# Designing a minibinder for a Mov34/MPN/PAD-1 family protein

The target is a Mov34/MPN/PAD-1 family protein from Pirellulaceae.

Target sequence: MPSVPTTDTFSLGDLQSPRSVGTVYLSSAAIVLPQNVLDEIIAFSEQDLRRERGGFLLGGVYGTKPMLVVIKHFHPAAEAKSRAASLVFTHDTWAELHREAELKYPGLSIVGWHHTHPDFGIFLSSYDKFIHHNFFPQPWHVAMVVDPRRKELGFFHWRDRQIEPCGFVTGRLA

Starting binder: MIVSGGYRVYGYDEEDEDELGILQSKIAELLIYIYYPDELEEELKENYSEEEQKEIKEALKKL

Backbone model:
Amino acid sequence: MPSVPTTDTFSLGDLQSPRSVGTVYLSSAAIVLPQNVLDEIIAFSEQDLRRERGGFLLGGVYGTKPMLVVIKHFHPAAEAKSRAASLVFTHDTWAELHREAELKYPGLSIVGWHHTHPDFGIFLSSYDKFIHHNFFPQPWHVAMVVDPRRKELGFFHWRDRQIEPCGFVTGRLA
Amino acid sequence: MIVSGGYRVYGYDEEDEDELGILQSKIAELLIYIYYPDELEEELKENYSEEEQKEIKEALKKL
């Protein structure tokens, strides 16, 4: 039985002043990112400028042409793993994080992940691509990279079966 | 392009020079209304010329 999400009550039509940022590809996952969620991710990213940190992007997938990936919430990576000062993905940690997200945020899906690149720029390393390929293989899965020292950020999605950079649509609630 | 807290956005393609890319950007900003037909029509009338509205509506029919 479906339940109303307890952490987010906005609908897609409640966003105002939409603005595209970068190139939005309509034949692939098109990202919708409310300004307040972007602000949360930036604030999290700025908490530790020494090491890579990250977490999961939660939300929903709407439609197929275009396929909209609406990011409604950011969930930092498991508190225990973040104390090791690096983001570690394994099949065991993925399964635990997935269960945690389902318990805390009923009605939201994991639509991607985020991590930081303190002072080394916006790209996906070979390890990042390994993570994305193995744990985020669905067409709606996206990756966000934030460099809190350079104050840069970017998204990546699946396009033509490759992990490619893409833009997004922002908007404001209220 | 600066979005929040002084951040620039990287990783976009500078695709660009064709009319389809421009049309796609216009449609991208309308995607939040795709489930709300009355709001979509109002937004089109408010912000786009009749020629642009026609192009957007034709492109949306193909999705």

All structures and binding changes here are computed predictions, not measurements.

## 1. V9F+I32M

Binder V9 rests on target V21 and F168, and binder I32 on target L15, P18 and V32. Where does this variant stand against its parent, the starting design?

About level in predicted binding, so the parent stays. F9 adds target G22, L153, G154 and G167, while M32 trades L15 and V32 for L12. Binder Y36 loses its hydrogen bond to target S11. Gains and losses may cancel.

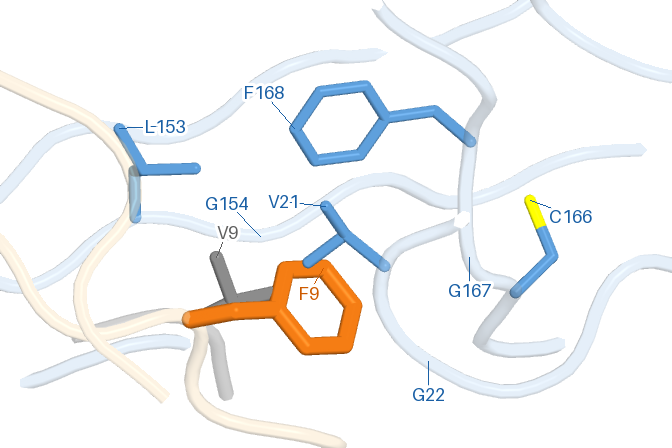
V9F beside target V21, L153 and F168, with the old side chain gray, the new one orange and target residues blue. The close-ups each come from a single predicted structure, whose polar contacts are dashed; the description keeps to bonds found in a majority of the models.

## 2. Y10H+Y36H

Binder Y10 touches target I122 and E152 and pairs backbones with L153. Binder Y36 meets target L12 and G13 and hydrogen-bonds to S11. Is binding increased, decreased or unchanged?

Decreased, in the prediction, and the variant cannot be placed reliably. Histidine is smaller and more polar than tyrosine, so it may cover either patch less well.

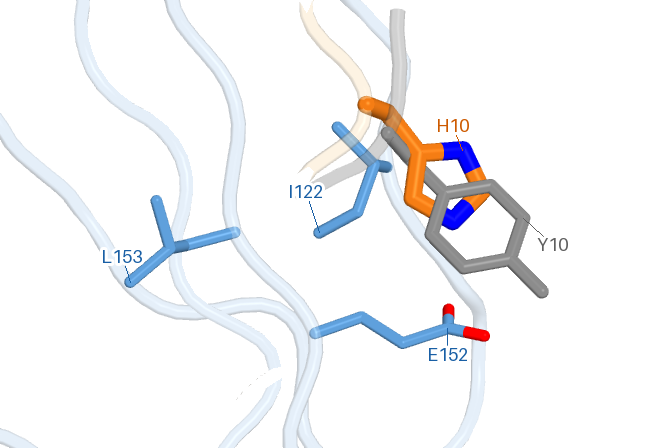
Y10H with target I122, E152 and L153.

## 3. D13V+Q24N+A28M

Binder D13 and Q24 make no lasting contact, while A28, in the first helix, sits against target V24. Are these swaps expected to enhance or reduce affinity?

They are expected to reduce it, and the binding position becomes uncertain. Methionine may be too long for the space alanine fills, though the other swaps could contribute.

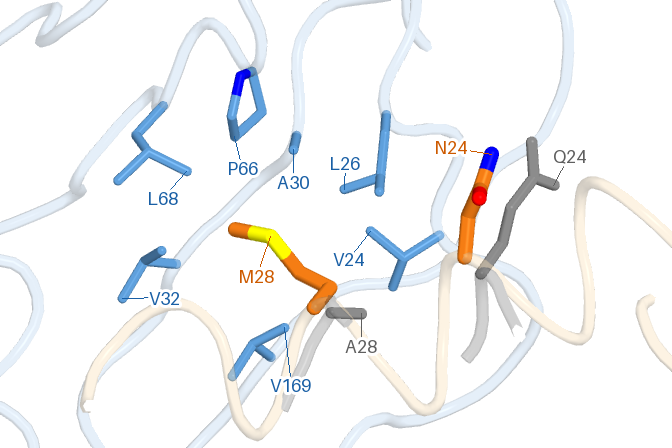
A28M and Q24N near target V24, L26 and V32.

## 4. Y7F+A28K

Binder Y7 nestles among target I42, V146, P148 and L153 and hydrogen-bonds to E46. Binder A28 faces target V24. Would the swaps help or hurt?

They are predicted to hurt, and no dependable complex emerges. Phenylalanine lacks the hydroxyl to bond with E46, and lysine brings bulk and charge to a nonpolar spot. Either could be responsible.

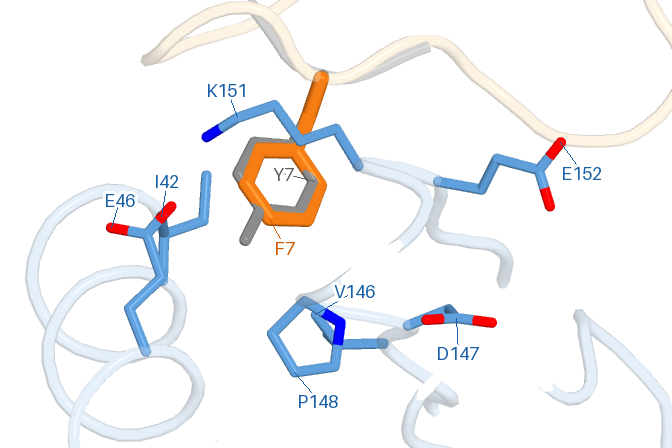
Y7F among target I42, E46, V146 and P148.

## 5. I34R+E39K

Binder I34, in a loop, leans on target P66, while E39, in the second helix, has no regular partner. Does this pair strengthen, weaken or preserve binding?

It greatly strengthens binding, by this estimate, and the variant becomes the parent. R34 hydrogen-bonds to the backbone of target T64, and K39 grazes G13 and Q16. Binder Y33 gains target G13 and a bond to the L15 backbone, and binder S25 bonds to target S20, although the bond from binder Y36 to target S11 disappears. The added polar contacts plausibly explain the gain, but neither swap can be credited alone.

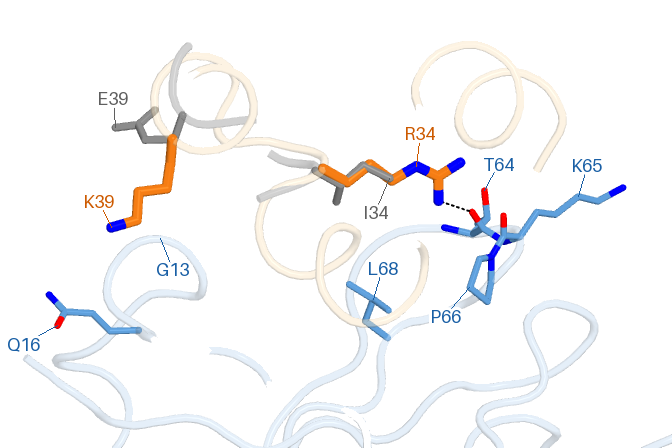
I34R and E39K with target G13, Q16, T64 and P66.

## 6. S25E+L31Y

Binder S25 makes a backbone hydrogen bond with target S20, and binder L31 lies against target P66 and L68. Would you keep this variant or drop it?

Drop it, as predicted binding suffers badly. Its placement is unreliable, but tyrosine may fit poorly where leucine sat, or glutamate may disturb the approach to S20.

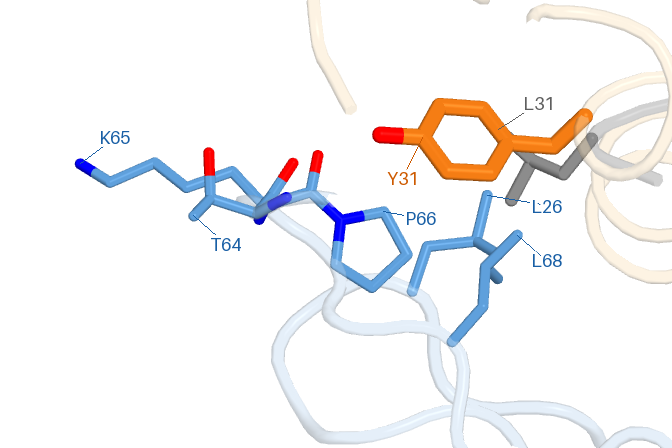
L31Y, laid onto the parent's pose, near target L26, P66 and L68.

## 7. Y10L+E29D+Y35T

Binder Y10 meets target I122 and L153, and binder Y35 skims target G63. Binder E29 runs along target P18, R19 and S20, bonding to the S20 backbone. Is the variant ahead of the parent or behind?

Far behind in predicted binding, with no trustworthy arrangement. Losing the ring at position 10 may cost packing, and aspartate holds its charge closer to the helix, perhaps awkwardly near P18.

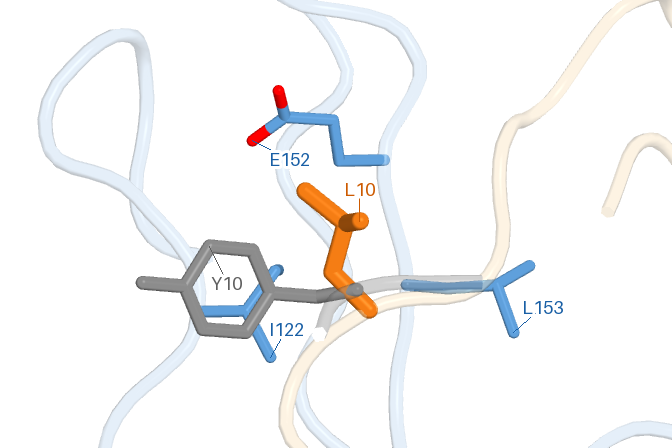
Y10L with target I122, E152 and L153.

## 8. Y36N+L63R

Binder Y36 covers target S11, L12 and G13, and the terminal L63 brushes target K65 and P66. Does binding rise, fall or hold?

Computed binding falls. N36 loses its hold, R63 moves to target L26, and binder R8 loses a salt bridge with target E152. As with Y36H, a smaller polar residue probably covers this loop poorly.

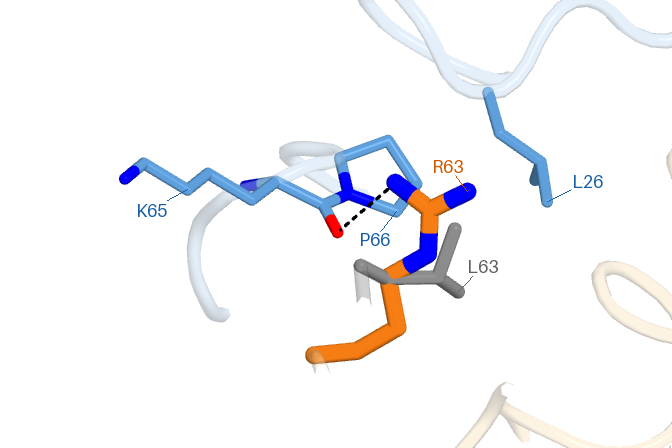
L63R near target L26, K65 and P66.

## 9. S4W+I32L+R34Y

Binder S4 touches target L38 and hydrogen-bonds to D39. Binder I32 fits among target L12, L15, P18, V32 and V169, and binder R34 bonds to target T64. Is affinity expected to be enhanced or reduced?

It is expected to be sharply reduced. W4 trades the D39 bond for one to Q35, L32 loses target V32 and V169, and Y34 only grazes L12. Binder Y33 also lets go of target G13 and L15. Much of what variant 5 gained is undone, which may explain the drop.

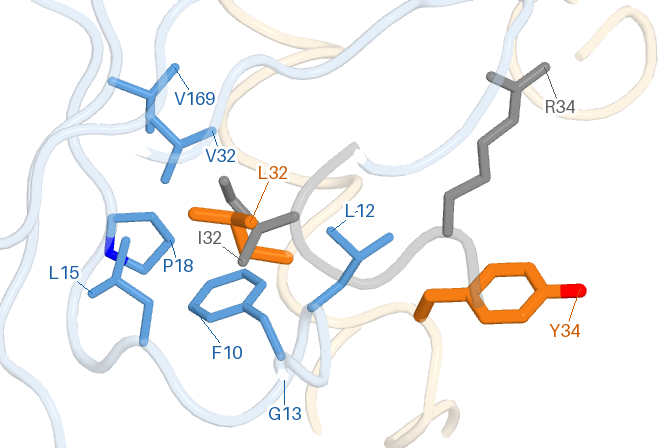
I32L and R34Y near target L12, L15, P18 and V32.

## 10. Y12W+L31F+R34E

Binder Y12 rests on target G22, binder L31 on target P66 and L68, and binder R34 bonds to the target T64 backbone. Do these swaps help or hurt?

They hurt badly in the model, leaving the complex ill defined. Glutamate cannot donate hydrogen bonds as arginine does, and the larger rings may not fit.

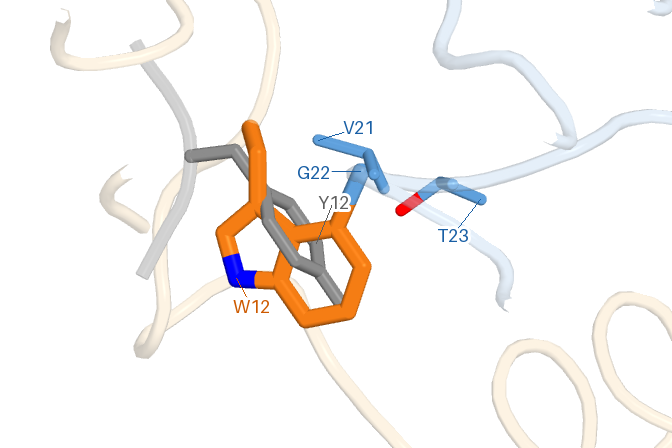
Y12W beside target V21, G22 and T23.

## 11. L31E+Y33F

Binder L31 contacts target P66 and L68. Binder Y33 touches target G13 and P18 and bonds to the L15 backbone. What is your best estimate for binding?

Much weaker, by this prediction, with no clear docking position. Glutamate would put charge against a greasy patch, and phenylalanine has no hydroxyl to offer L15.

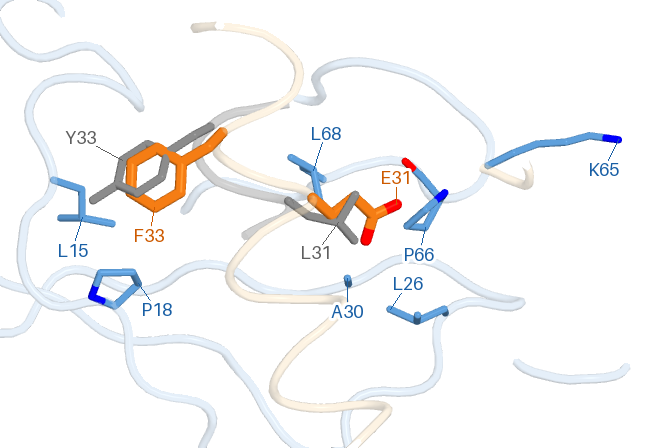
Y33F and L31E, laid onto the parent's pose, near target L15, P18, P66 and L68.

## 12. Y12L+L31Y+L63N

Binder Y12 meets target G22, while binder L31 sits on target P66 and L68, and binder L63 lightly contacts target K65 and P66. Keep or drop?

Drop it, since modelled binding is far poorer and the placement doubtful. L31Y also appears in variant 6, making it a suspect, though it never appears alone.

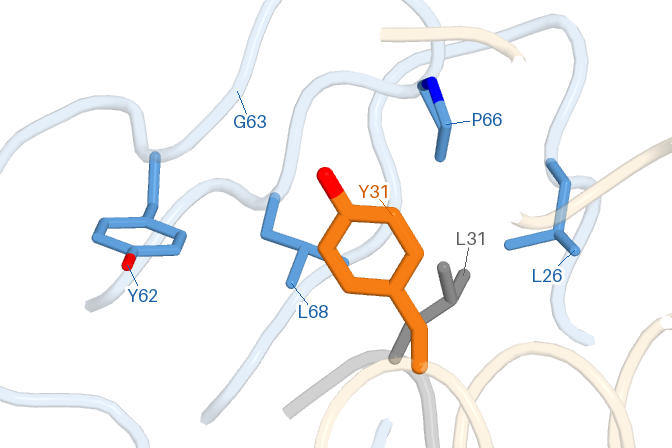
L31Y near target L26, P66 and L68.

## 13. Y12W+L31K

Again binder Y12 starts on target G22, and binder L31 on target P66 and L68. How does this variant compare with the parent?

It trails far behind in predicted binding and finds no settled position. Aromatic, acidic and basic replacements for L31 have all accompanied large losses, suggesting that the patch prefers leucine's shape and nonpolar character. Y12W may share the blame.

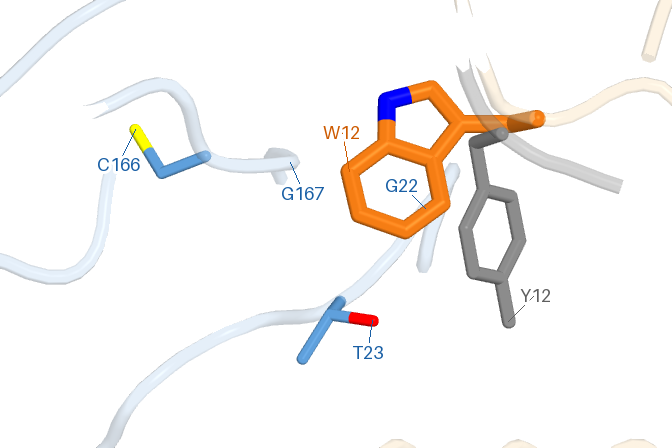
Y12W near target G22, T23 and C166.

## 14. G21E+S25N+E29A

In the binder's first helix, G21 has no lasting contact, S25 bonds to target S20, and E29 lines target P18 to S20. Is binding increased, decreased or unchanged?

Predicted binding is increased, and this becomes the parent. N25 keeps the backbone bond and adds packing against S20. A29 retains P18 and R19 but gives up S20, and E21 stays free. Position 29 apparently needs no acid, and alanine and glutamate both suit helices better than glycine, which may help.

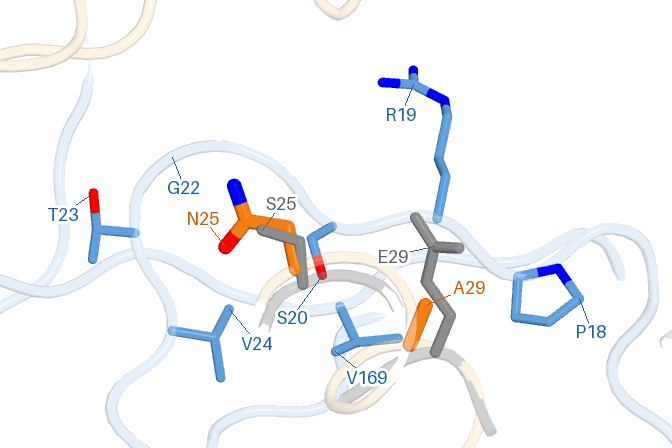
E29A and S25N beside target P18, R19 and S20.

## 15. I27V+A28V+E43L

Binder I27, A28 and E43 touch target L26, V24 and P18, respectively. Should we expect higher or lower affinity?

Much lower affinity is expected. The binder shifts: V27 contacts target V24 and L26, V28 moves to P18, R19 and S20, and L43 loses contact. Binder G5, R8 and Y12 lose interactions with target K151, E152 and G22, respectively. With methionine and lysine also in losing variants, position 28 may have room only for a small residue.

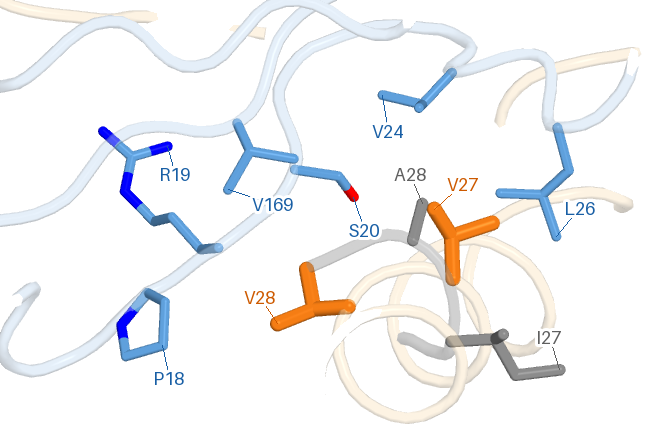
A28V and I27V near target P18, S20, V24 and L26.

## 16. R8K+E43I

Binder R8 pairs backbones with target K151 and L153 and forms a salt bridge with E152. Binder E43 touches target P18. Would these swaps help or hurt the interaction?

They are predicted to hurt it greatly. K8 keeps the backbone bonds but loses the salt bridge, and I43 leaves P18, while binder L31 and Y35 gain contacts. Lysine's shorter reach or a greasy residue at 43 may matter, but the contacts hardly explain so large a drop.

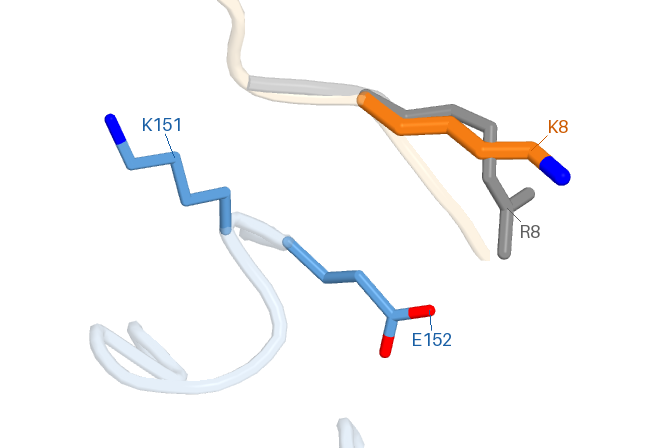
R8K with target K151 and E152.

## 17. E19P+I27V+I32V

Binder E19 has no regular partner, binder I27 touches target L26, and binder I32 meets target L12, L15, P18 and V32. Is binding strengthened, weakened or preserved?

Strengthened, by this estimate, giving a new parent. Both valines keep those contacts, and P19 stays clear. Binder E21 now hydrogen-bonds to target T23 and binder Q24 reaches target V24, while binder E43 leaves target P18. Smaller side chains may let the helix settle closer. I27V is evidently tolerated here, so it probably does not explain variant 15 alone.

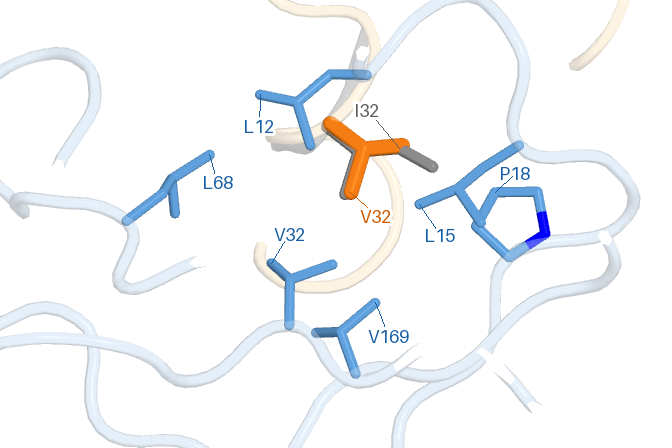
I32V among target L12, L15, P18 and V32.

## 18. G5N+D16A

Binder G5 makes a backbone hydrogen bond to target K151, and binder D16 makes no lasting contact. Would you keep the variant or drop it?

Keep it, because predicted binding improves. N5 preserves the bond, A16 stays off the target, and binder V9 regains target F168. These small changes do not clearly explain the gain.

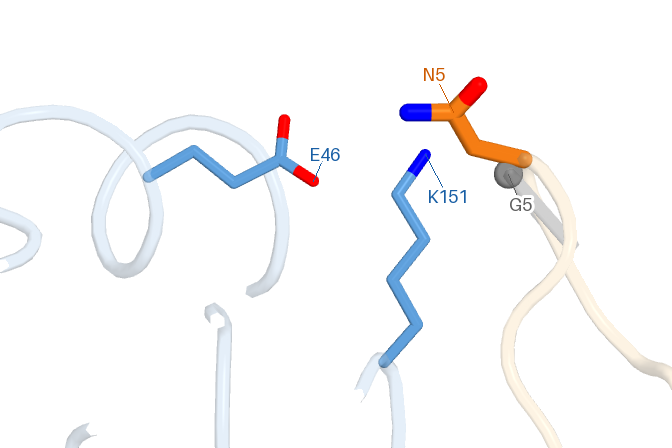
G5N near target E46 and K151.

## What this target wants

The best design is variant 18, which carries the swaps from variants 5, 14, 17 and 18. Its predicted binding is far better than the start's, and its interface is modelled with confidence.

Final binder: MIVSNGYRVYGYDEEAEDPLEILQNKVAALLVYRYYPDKLEEELKENYSEEEQKEIKEALKKL

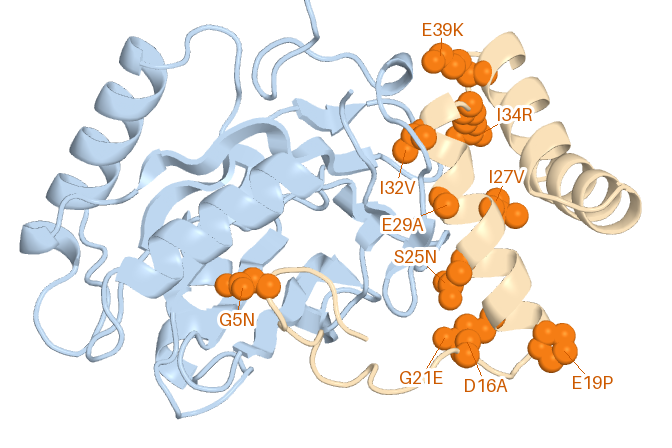
The final complex, with the target pale blue, the binder pale orange and side chains that differ from the start as orange spheres.

The predictions favor an extended binder segment whose R8 and Y10 pair backbones with target K151 and L153. Binder Y7 supplies a ring for the pocket by target I42 and a hydroxyl for E46, while binder S4 bonds to target D39.

Along the first helix, they favor compact nonpolar side chains: binder V27 on target L26, A28 on target V24, A29 on target P18, L31 on target P66 and L68, and V32 by target L12 and L15. Around these, hydrogen-bond donors meet exposed target backbone, with binder Q24 at target V24, N25 at G22 and V24, Y33 at L15, R34 at T64 and K65, and K39 at G13.

They disfavor bulk at binder position 28, rings or charges at 31, replacing R34, greasy residues at 43, and replacing the tyrosines at 7, 10, 12, 33 and 36. Every variant combines swaps, so each single-position preference remains an inference.